Interviewer: What chemical problem does this site pose?

Designer: The target, UPF0102 protein EH224_06945 from Calditrichota, offers a helix that mixes charged and greasy side chains, beside a loop bearing a tryptophan. A binder has to cover the nonpolar parts while accommodating the charges. The structures and binding outcomes here are all computed, and only experiments could confirm them.

Interviewer: The target sequence is: MAEISFKENKGEMMTKTDHLSLGRKGEEVAAEYLKEKGYDLLFKNYRAGNGEIDIIARNKEIVVIIEVKSYQAEPLGAPEFRVNKNKQKMIIRTAHSFLAEYEEFQNLDMRFDVILVNFSSWPVEITHHKAAFYNDNYWNDNYFNN

The starting design, a 73-residue minibinder, is: PSSYFLLSLYFYLEFLFEGEKLDEEKKKELTQEVFEKIKSLLESGKLTKEDIRKIGKAKDIDKVIEIVEKKMQ

A model of the two together, with the target as the first chain:
């Protein structure tokens, strides 16, 4: 009863946070961070075939494919931001499925980013690695420039 | 405070409660209670940068609660 009376105006986020994994919590934080930076969020957890993309966003005329890495209580070194080659291939394949489904984005440039969300302390540390990897399979400048 | 700043505060408090031997309903209740108190202190300007640092580096929710309660007095 008292909880209802004092419900935060951001209650949808609070209600949705029940039982979220570390990874999902990081994705929610990254999504809000991107909105504040002026990105238009298109999809969260886009799935096609066996692949998943954490966030698809638009920044001006660029479709941005975002992988989120979340950490808690990191004991050593800087968080790893590299995406292994197998994961890169899966993300790239899934991004192509996205473009096939949503043709309105086919003429835009595409960028692959990594966002690190470090929950080891608060305020959380967010590191945005723009263009962390790219499609190196038969890419040419005219593929999306019809 | 920005929306991702407040959202991350809520998740940080949840992480601090994960190590506590409490049922999930109680953890949720206490997390929300401590979150609202910190949010109120932030909005009223009662937390210094040092207070925020101490809260954010606490490894134990009891220390966070102690800081919050002193500032609410």
């Amino acid at each position: 009863m008292a909880e209802i009376s004092f419900k935060e105006n951001k209650g949808e986020m609070m209600t949705k946070t029940d039982h979220l994994s570390l990874g999902r919590k990081g994705e929610e934080v990254a999504a809000e961070y991107l909105k504040e930076k002026g990105y238009d969020l298109l999809f969260k957890n886009y799935r096609a075939g066996n692949g998943e993309i954490d966030i698809i966003a638009r920044n001006k005329e660029i479709v941005v494919i975002i992988e989120v890495k979340s950490y808690q209580a990191e004991p050593l070194g800087a968080p790893e931001f590299r995406v292994n080659k197998n994961k890169q291939k899966m993300i790239i394949r899934t991004a192509h499925s996205f473009l096939a489904e949503y043709e309105e984005f086919q003429n835009l440039d595409m960028r692959f980013d990594v966002i690190l969300v470090n929950f080891s302390s608060w305020p959380v540390e967010i590191t945005h690695h723009k263009a962390a990897f790219y499609n190196d399979n038969y890419w040419n400048d005219n593929y999306f420039n019809n | 405070p920005s929306s991702y700043f407040l959202l991350s505060l809520y998740f940080y408090l949840e992480f601090l409660f994960e190590g506590e031997k409490l049922d999930e309903e109680k953890k949720k209740e206490l997390t929300q209670e401590v979150f609202e108190k910190i949010k109120s202190l932030l909005e009223s300007g009662k937390l210094t940068k040092e207070d925020i640092r101490k809260i954010g580096k606490a490894k134990d929710i009891d220390k966070v609660i102690e800081i919050v309660e002193k500032k609410m007095q």

What happens with D to N at position 62 of the binder?

Designer: D62, in the fourth helix, has no stable contact with the target. Predicted binding is essentially unchanged. N62 makes none either, so the charge probably matters little here. The starting design remains the baseline, against which each mutant is judged.

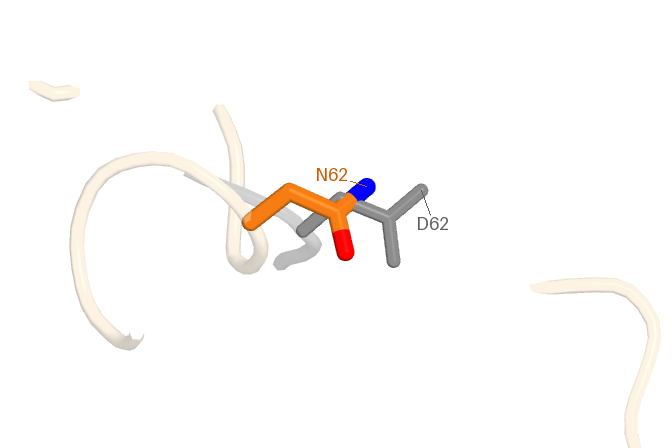
D to N at position 62, with no target residue near enough to draw; close-ups show old side chains in gray, new ones in orange and target residues in blue. Each close-up shows one of several predicted models, with close polar atoms joined by dashes; the description keeps to bonds found in a majority of the models.

Interviewer: How about Y to N at position 4, L to W at position 7 and K to Y at position 28?

Designer: In the binder's first helix, Y4 lies against target V29, E32, Y33, E36 and I126, and L7 against M13, E28 and V29. Its second-helix K28 pairs with target D18. This mutant is predicted to bind worse. The binder shifts: N4 hydrogen-bonds to target E28 and E32 but leaves Y33, E36 and I126, while W7 meets K25 and Y28 meets M14. Lost nonpolar coverage may contribute, though the substitutions cannot be separated.

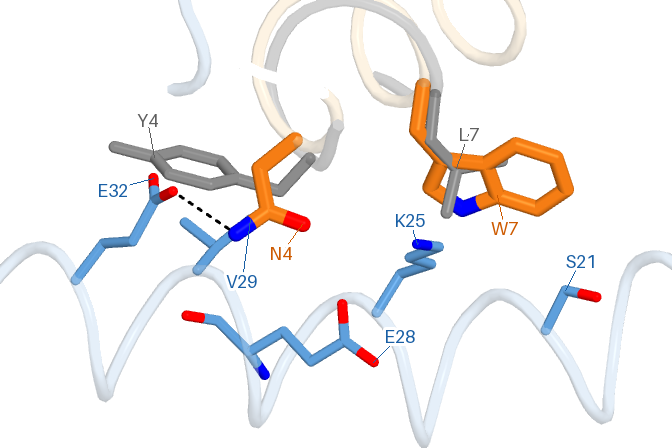
Y to N at position 4 and L to W at position 7 near target K25, E28, V29 and E32, with the old binder overlaid on the new pose.

Interviewer: And Y to L at position 4, alone?

Designer: That replaces the ring covering the target patch around V29, Y33 and I126. Predicted binding is improved, and this becomes the baseline. L4 keeps all the same neighbors, although binder S3 loses its hydrogen bond to target E32. The contacts don't explain the gain; perhaps a compact hydrophobic side chain fits more comfortably.

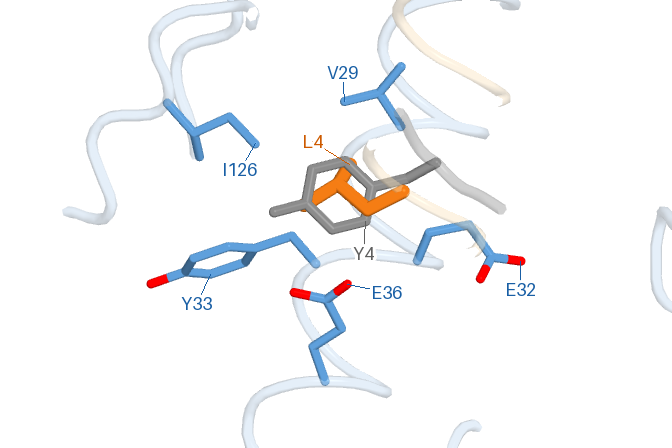
Y to L at position 4, with target V29, E32, Y33, E36 and I126.

Interviewer: What about L to I at position 7?

Designer: Binder L7 now rests on target E28, V29 and E32. Predicted binding stays about level, so the baseline stands. The pose moves and I7 only grazes E28 and E32, suggesting that close packing here is dispensable.

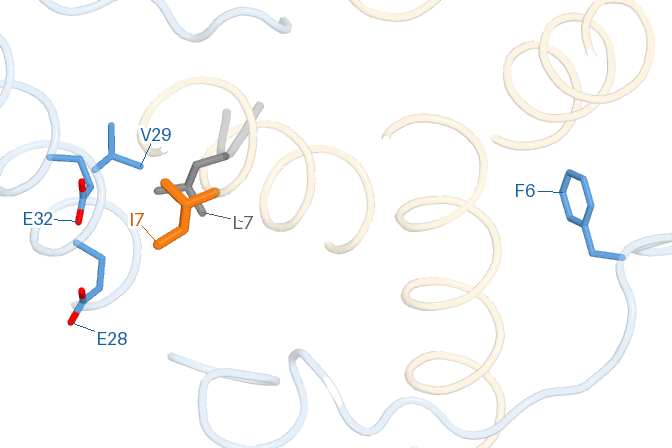
L to I at position 7, with target E28, V29 and E32.

Interviewer: Take F to T at position 11, E to D at position 14 and E to R at position 18.

Designer: All sit in the binder's first helix. F11 packs against target L20, K25, E28, V29 and F119; E14 forms a salt bridge with K25, which E18 just brushes. Predicted binding is greatly reduced. In a shifted pose, T11 retains only target F119, D14 has no lasting partner, and R18 hydrogen-bonds to Q72. Losing both ring and salt bridge plausibly outweighs that new bond.

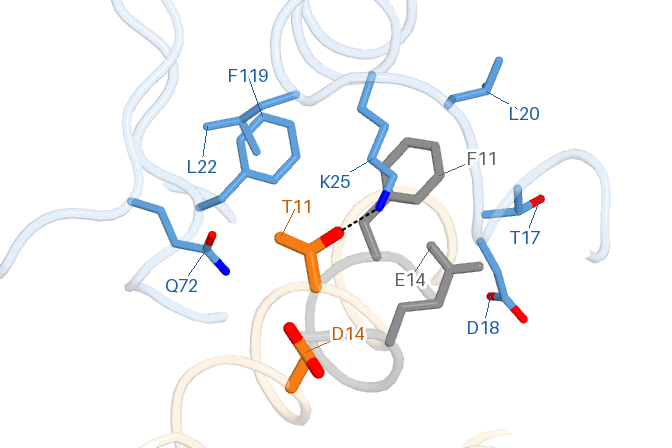
F to T at position 11 and E to D at position 14, with target L20, K25 and F119.

Interviewer: What of S to Y at position 8, K to N at position 28 and G to V at position 56?

Designer: Binder S8 hydrogen-bonds to target W122 and touches V124, and K28 pairs with target D18. G56, in the binder's third helix, bonds backbone to backbone with W122. The mutant is predicted to bind far worse. No reliable arrangement emerges, so new contacts cannot be described. Enlarging small residues beside the target loop may cause crowding.

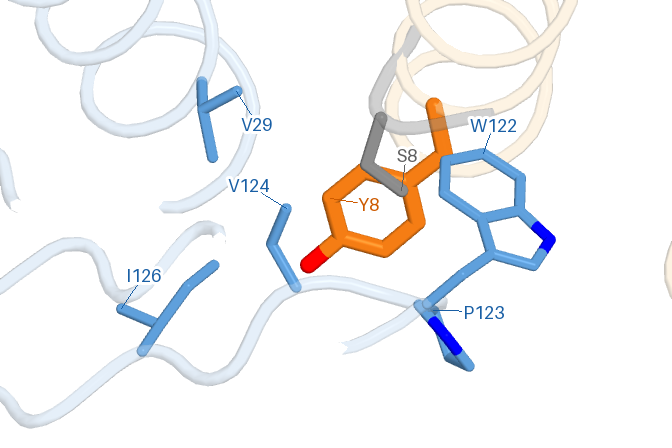
S to Y at position 8, with target V29, W122 and V124.

Interviewer: And F to Y at position 17?

Designer: F17 belongs to the binder's first helix but doesn't consistently touch the target. There is no real change in predicted binding, and the baseline holds. Y17 also stays clear, so its hydroxyl apparently has nothing to engage.

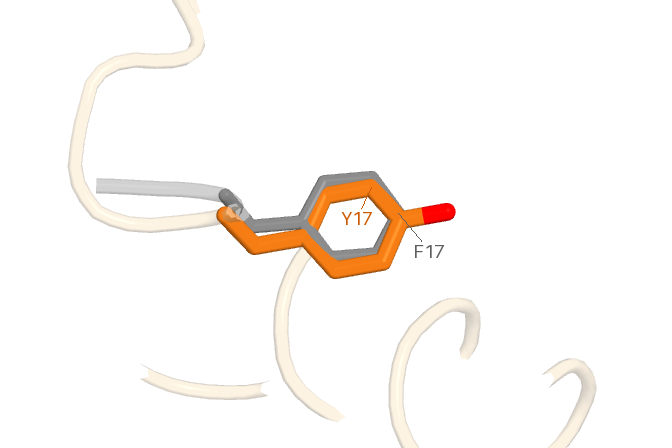
F to Y at position 17, with no target residue close enough to show.

Interviewer: Consider F to R at position 5, L to M at position 7 and Y to F at position 12.

Designer: Binder F5 contacts target W122 and P123, with a backbone hydrogen bond to W122. L7 lies on target E28, V29 and E32, and Y12 on S121 and W122. Predicted binding is about the same, and none is kept. R5 loses P123 but preserves the W122 contacts, while M7 and F12 retain their partners. Backbone bonding needs no particular side chain, which may help explain the tolerance.

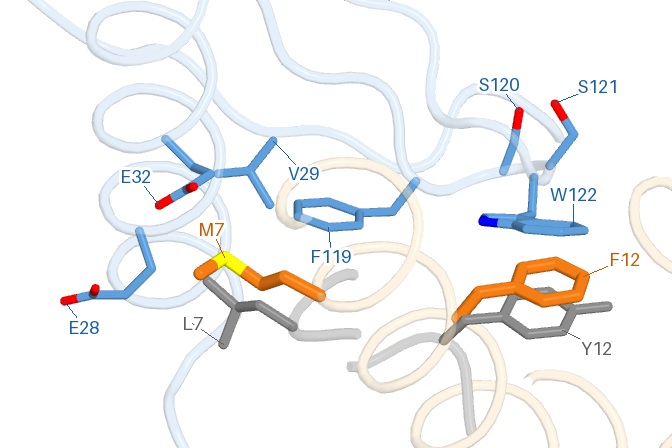
L to M at position 7 and Y to F at position 12, with target V29, E32, S121 and W122.

Interviewer: What about L to I at position 7, E to M at position 18 and K to M at position 28?

Designer: Binder L7 covers target E28, V29 and E32, E18 skims K25, and K28 has its salt bridge to D18. Predicted binding is reduced. The binder moves, leaving I7 and M28 with glancing contacts and M18 with nothing steady. Since isoleucine alone is tolerated, removing the charges may be responsible, or the combination may be.

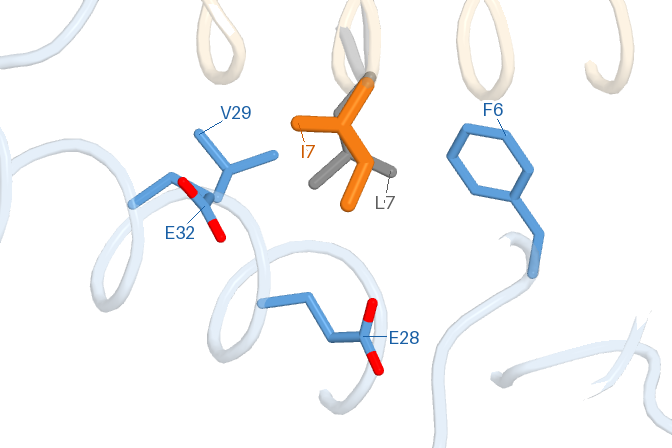
L to I at position 7, beside target E28, V29 and E32.

Interviewer: And F to I at position 15, F to Y at position 17 and V to T at position 34?

Designer: Binder F15 lies against target L22, K25, Q72 and F119. Neither F17 nor second-helix V34 has a steady target partner. This mutant is predicted to bind better, and all three substitutions enter the baseline. I15 keeps target K25 and F119, while Y17 and T34 stay off the interface. Binder E14 now also packs against target K25, and E18 gains a salt bridge to it. A smaller residue at 15 may let those glutamates close in, but its effect is not isolated.

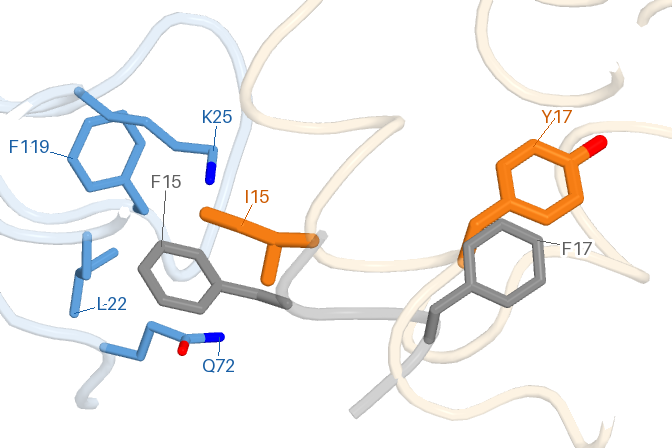
F to I at position 15 and F to Y at position 17, with target L22, K25, Q72 and F119.

Interviewer: How do F to N at position 11, E to V at position 14 and I to Y at position 55 fare?

Designer: Binder F11 spans target K25, E28, V29 and F119, E14 pairs with K25, and third-helix I55 packs against W122. Predicted binding falls sharply. N11 hydrogen-bonds to target T17 but gives up E28 and V29. V14 touches target D18 and K25 with no charge to offer, and Y55 leaves W122. Any of these losses could contribute.

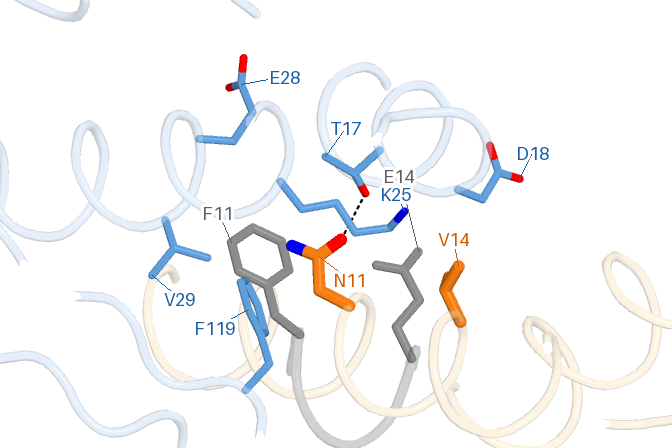
F to N at position 11 and E to V at position 14, with target T17, D18, K25 and V29.

Interviewer: What about F to P at position 11 by itself?

Designer: The ring being replaced links the target's helix, around V29, to F119 in its loop. The mutant is predicted to bind much worse. P11 keeps only target K25 and F119, the pose shifts, and binder E18 loses its salt bridge. Proline covers less surface and, lacking a backbone NH, probably disturbs the binder's helix too.

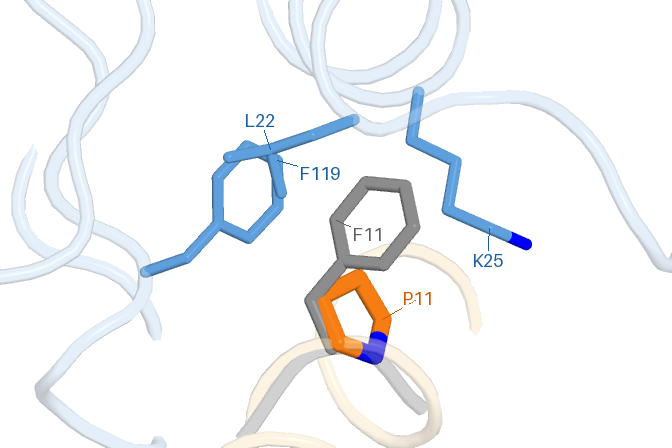
F to P at position 11, with target L22, K25 and F119 and the old binder overlaid on the new pose.

Interviewer: And F to R at position 11?

Designer: Again binder F11 starts among target K25, E28, V29 and F119. Predicted binding is reduced. R11 touches target L20, K25 and F119 and forms a salt bridge with E28, but loses V29. A charge pair seems unable to replace the ring's nonpolar packing.

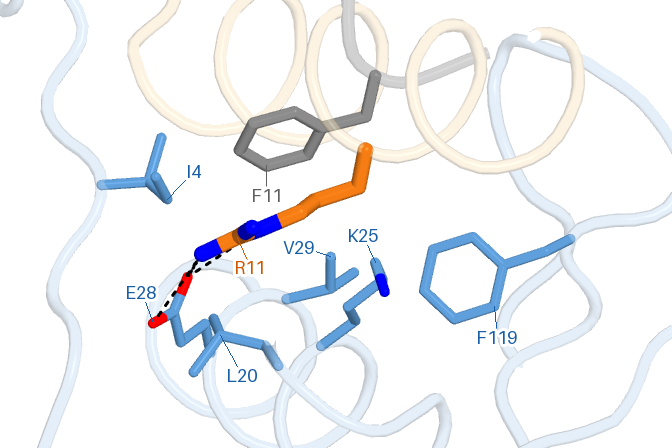
F to R at position 11, with target L20, K25, E28, V29 and F119.

Interviewer: Take L to V at position 9, F to L at position 11 and I to S at position 15.

Designer: Binder L9 touches target W122, while F11 and I15 share target K25 and F119. Predicted binding is far poorer. The mutant has no dependable placement, so its contacts are unknown. Shrinking these residues together may strip too much hydrophobic surface from the first helix.

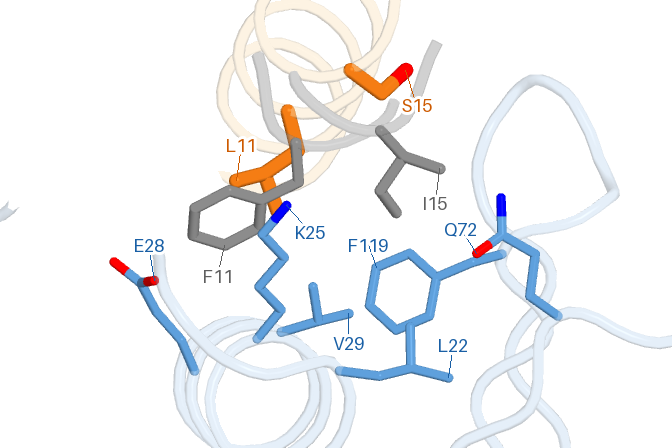
F to L at position 11 and I to S at position 15, with target K25, V29 and F119.

Interviewer: What about G to N at position 19?

Designer: G19, late in the binder's first helix, makes no persistent target contact. Predicted binding is effectively unchanged, as is the baseline. N19 also stays away, so there appears to be room for a side chain.

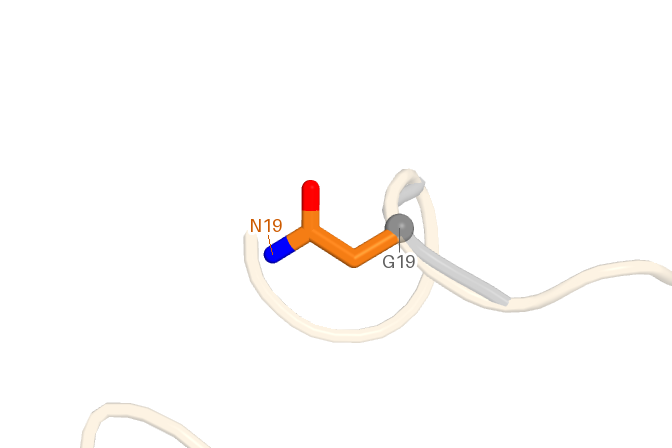
G to N at position 19, with the old binder overlaid on the new pose and no target residue near enough to draw.

Interviewer: And G to N at position 56?

Designer: Binder G56 makes the backbone hydrogen bond with target W122. This mutant is predicted to bind far worse. N56 touches target S121 and still bonds to the W122 backbone, but binder L4 loses target V29 and I15 loses K25. Glycine probably permits a close approach that a side chain obstructs, consistent with the earlier valine mutant.

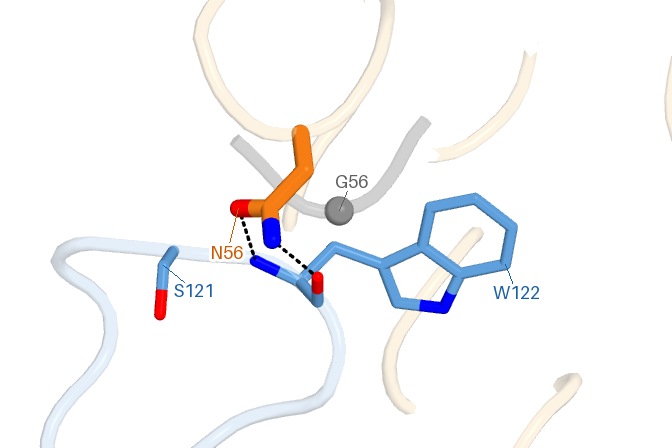
G to N at position 56, with target S121 and W122.

Interviewer: How about E to K at position 14?

Designer: Binder E14 packs against target K25 and forms a salt bridge with it. Predicted binding is reduced. K14 turns to target D18, touching it and hydrogen-bonding to its backbone, while binder I15 loses K25. The target lysine seems to prefer an acid long enough to reach it, which also fits the aspartate and valine mutants.

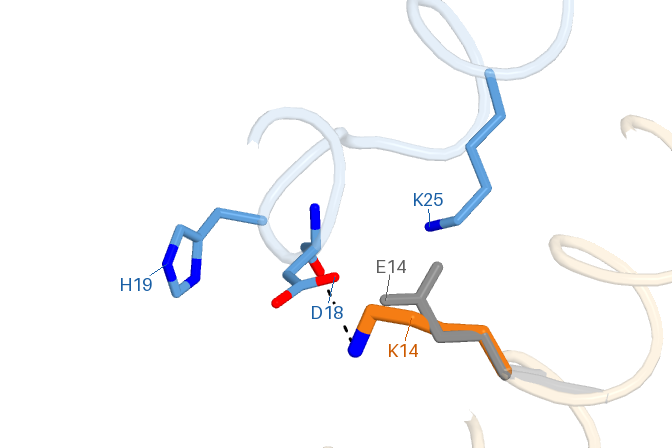
E to K at position 14, with target D18, H19 and K25.

Interviewer: And S to A at position 8?

Designer: Binder S8 hydrogen-bonds to target W122 and touches V124. Predicted binding holds roughly steady, so serine stays. A8 keeps V124 without the hydrogen bond. Alongside the tyrosine mutant, this suggests that small size matters more than the hydroxyl.

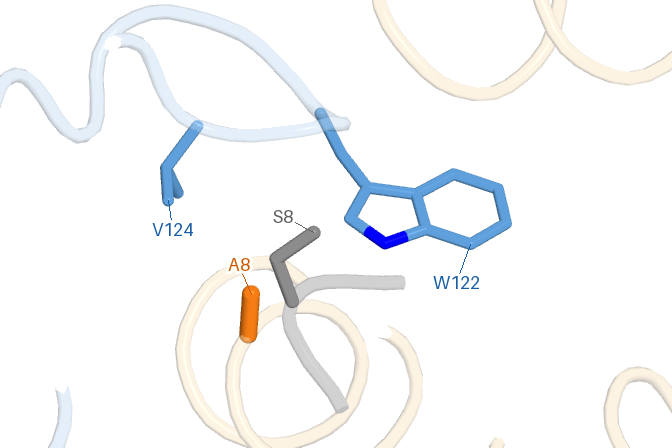
S to A at position 8, with target W122 and V124.

Interviewer: Which design is best overall?

Designer: The one carrying L4, I15, Y17 and T34. It is predicted to bind far better than the start, with a confidently modelled interface. Its sequence is: PSSLFLLSLYFYLEILYEGEKLDEEKKKELTQETFEKIKSLLESGKLTKEDIRKIGKAKDIDKVIEIVEKKMQ

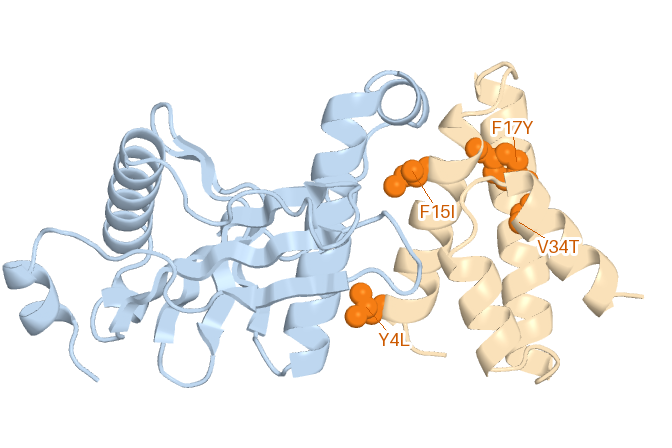
The final complex, with the target pale blue, the binder pale orange and side chains that differ from the start as orange spheres.

Interviewer: So what does this target want from a binder?

Designer: The predictions favor a hydrophobic helix face, with leucine at binder position 4 against target V29, Y33 and I126, and phenylalanine at 11 bridging V29 and F119. Around target K25, they favor glutamate at 14 and, less certainly, isoleucine at 15 and glutamate at 18. Target W122 is surrounded by binder F5, L9, Y12, I52 and I55, with glycine preferred at 56 and a small residue at 8.

Binder position 7 tolerates similar hydrophobic residues, and positions 17, 19 and 62 accept the modest substitutions tried. The predictions argue against proline or polar residues at 11, a positive charge at 14 and added bulk at 56, even when the replacement brings a new hydrogen bond or salt bridge.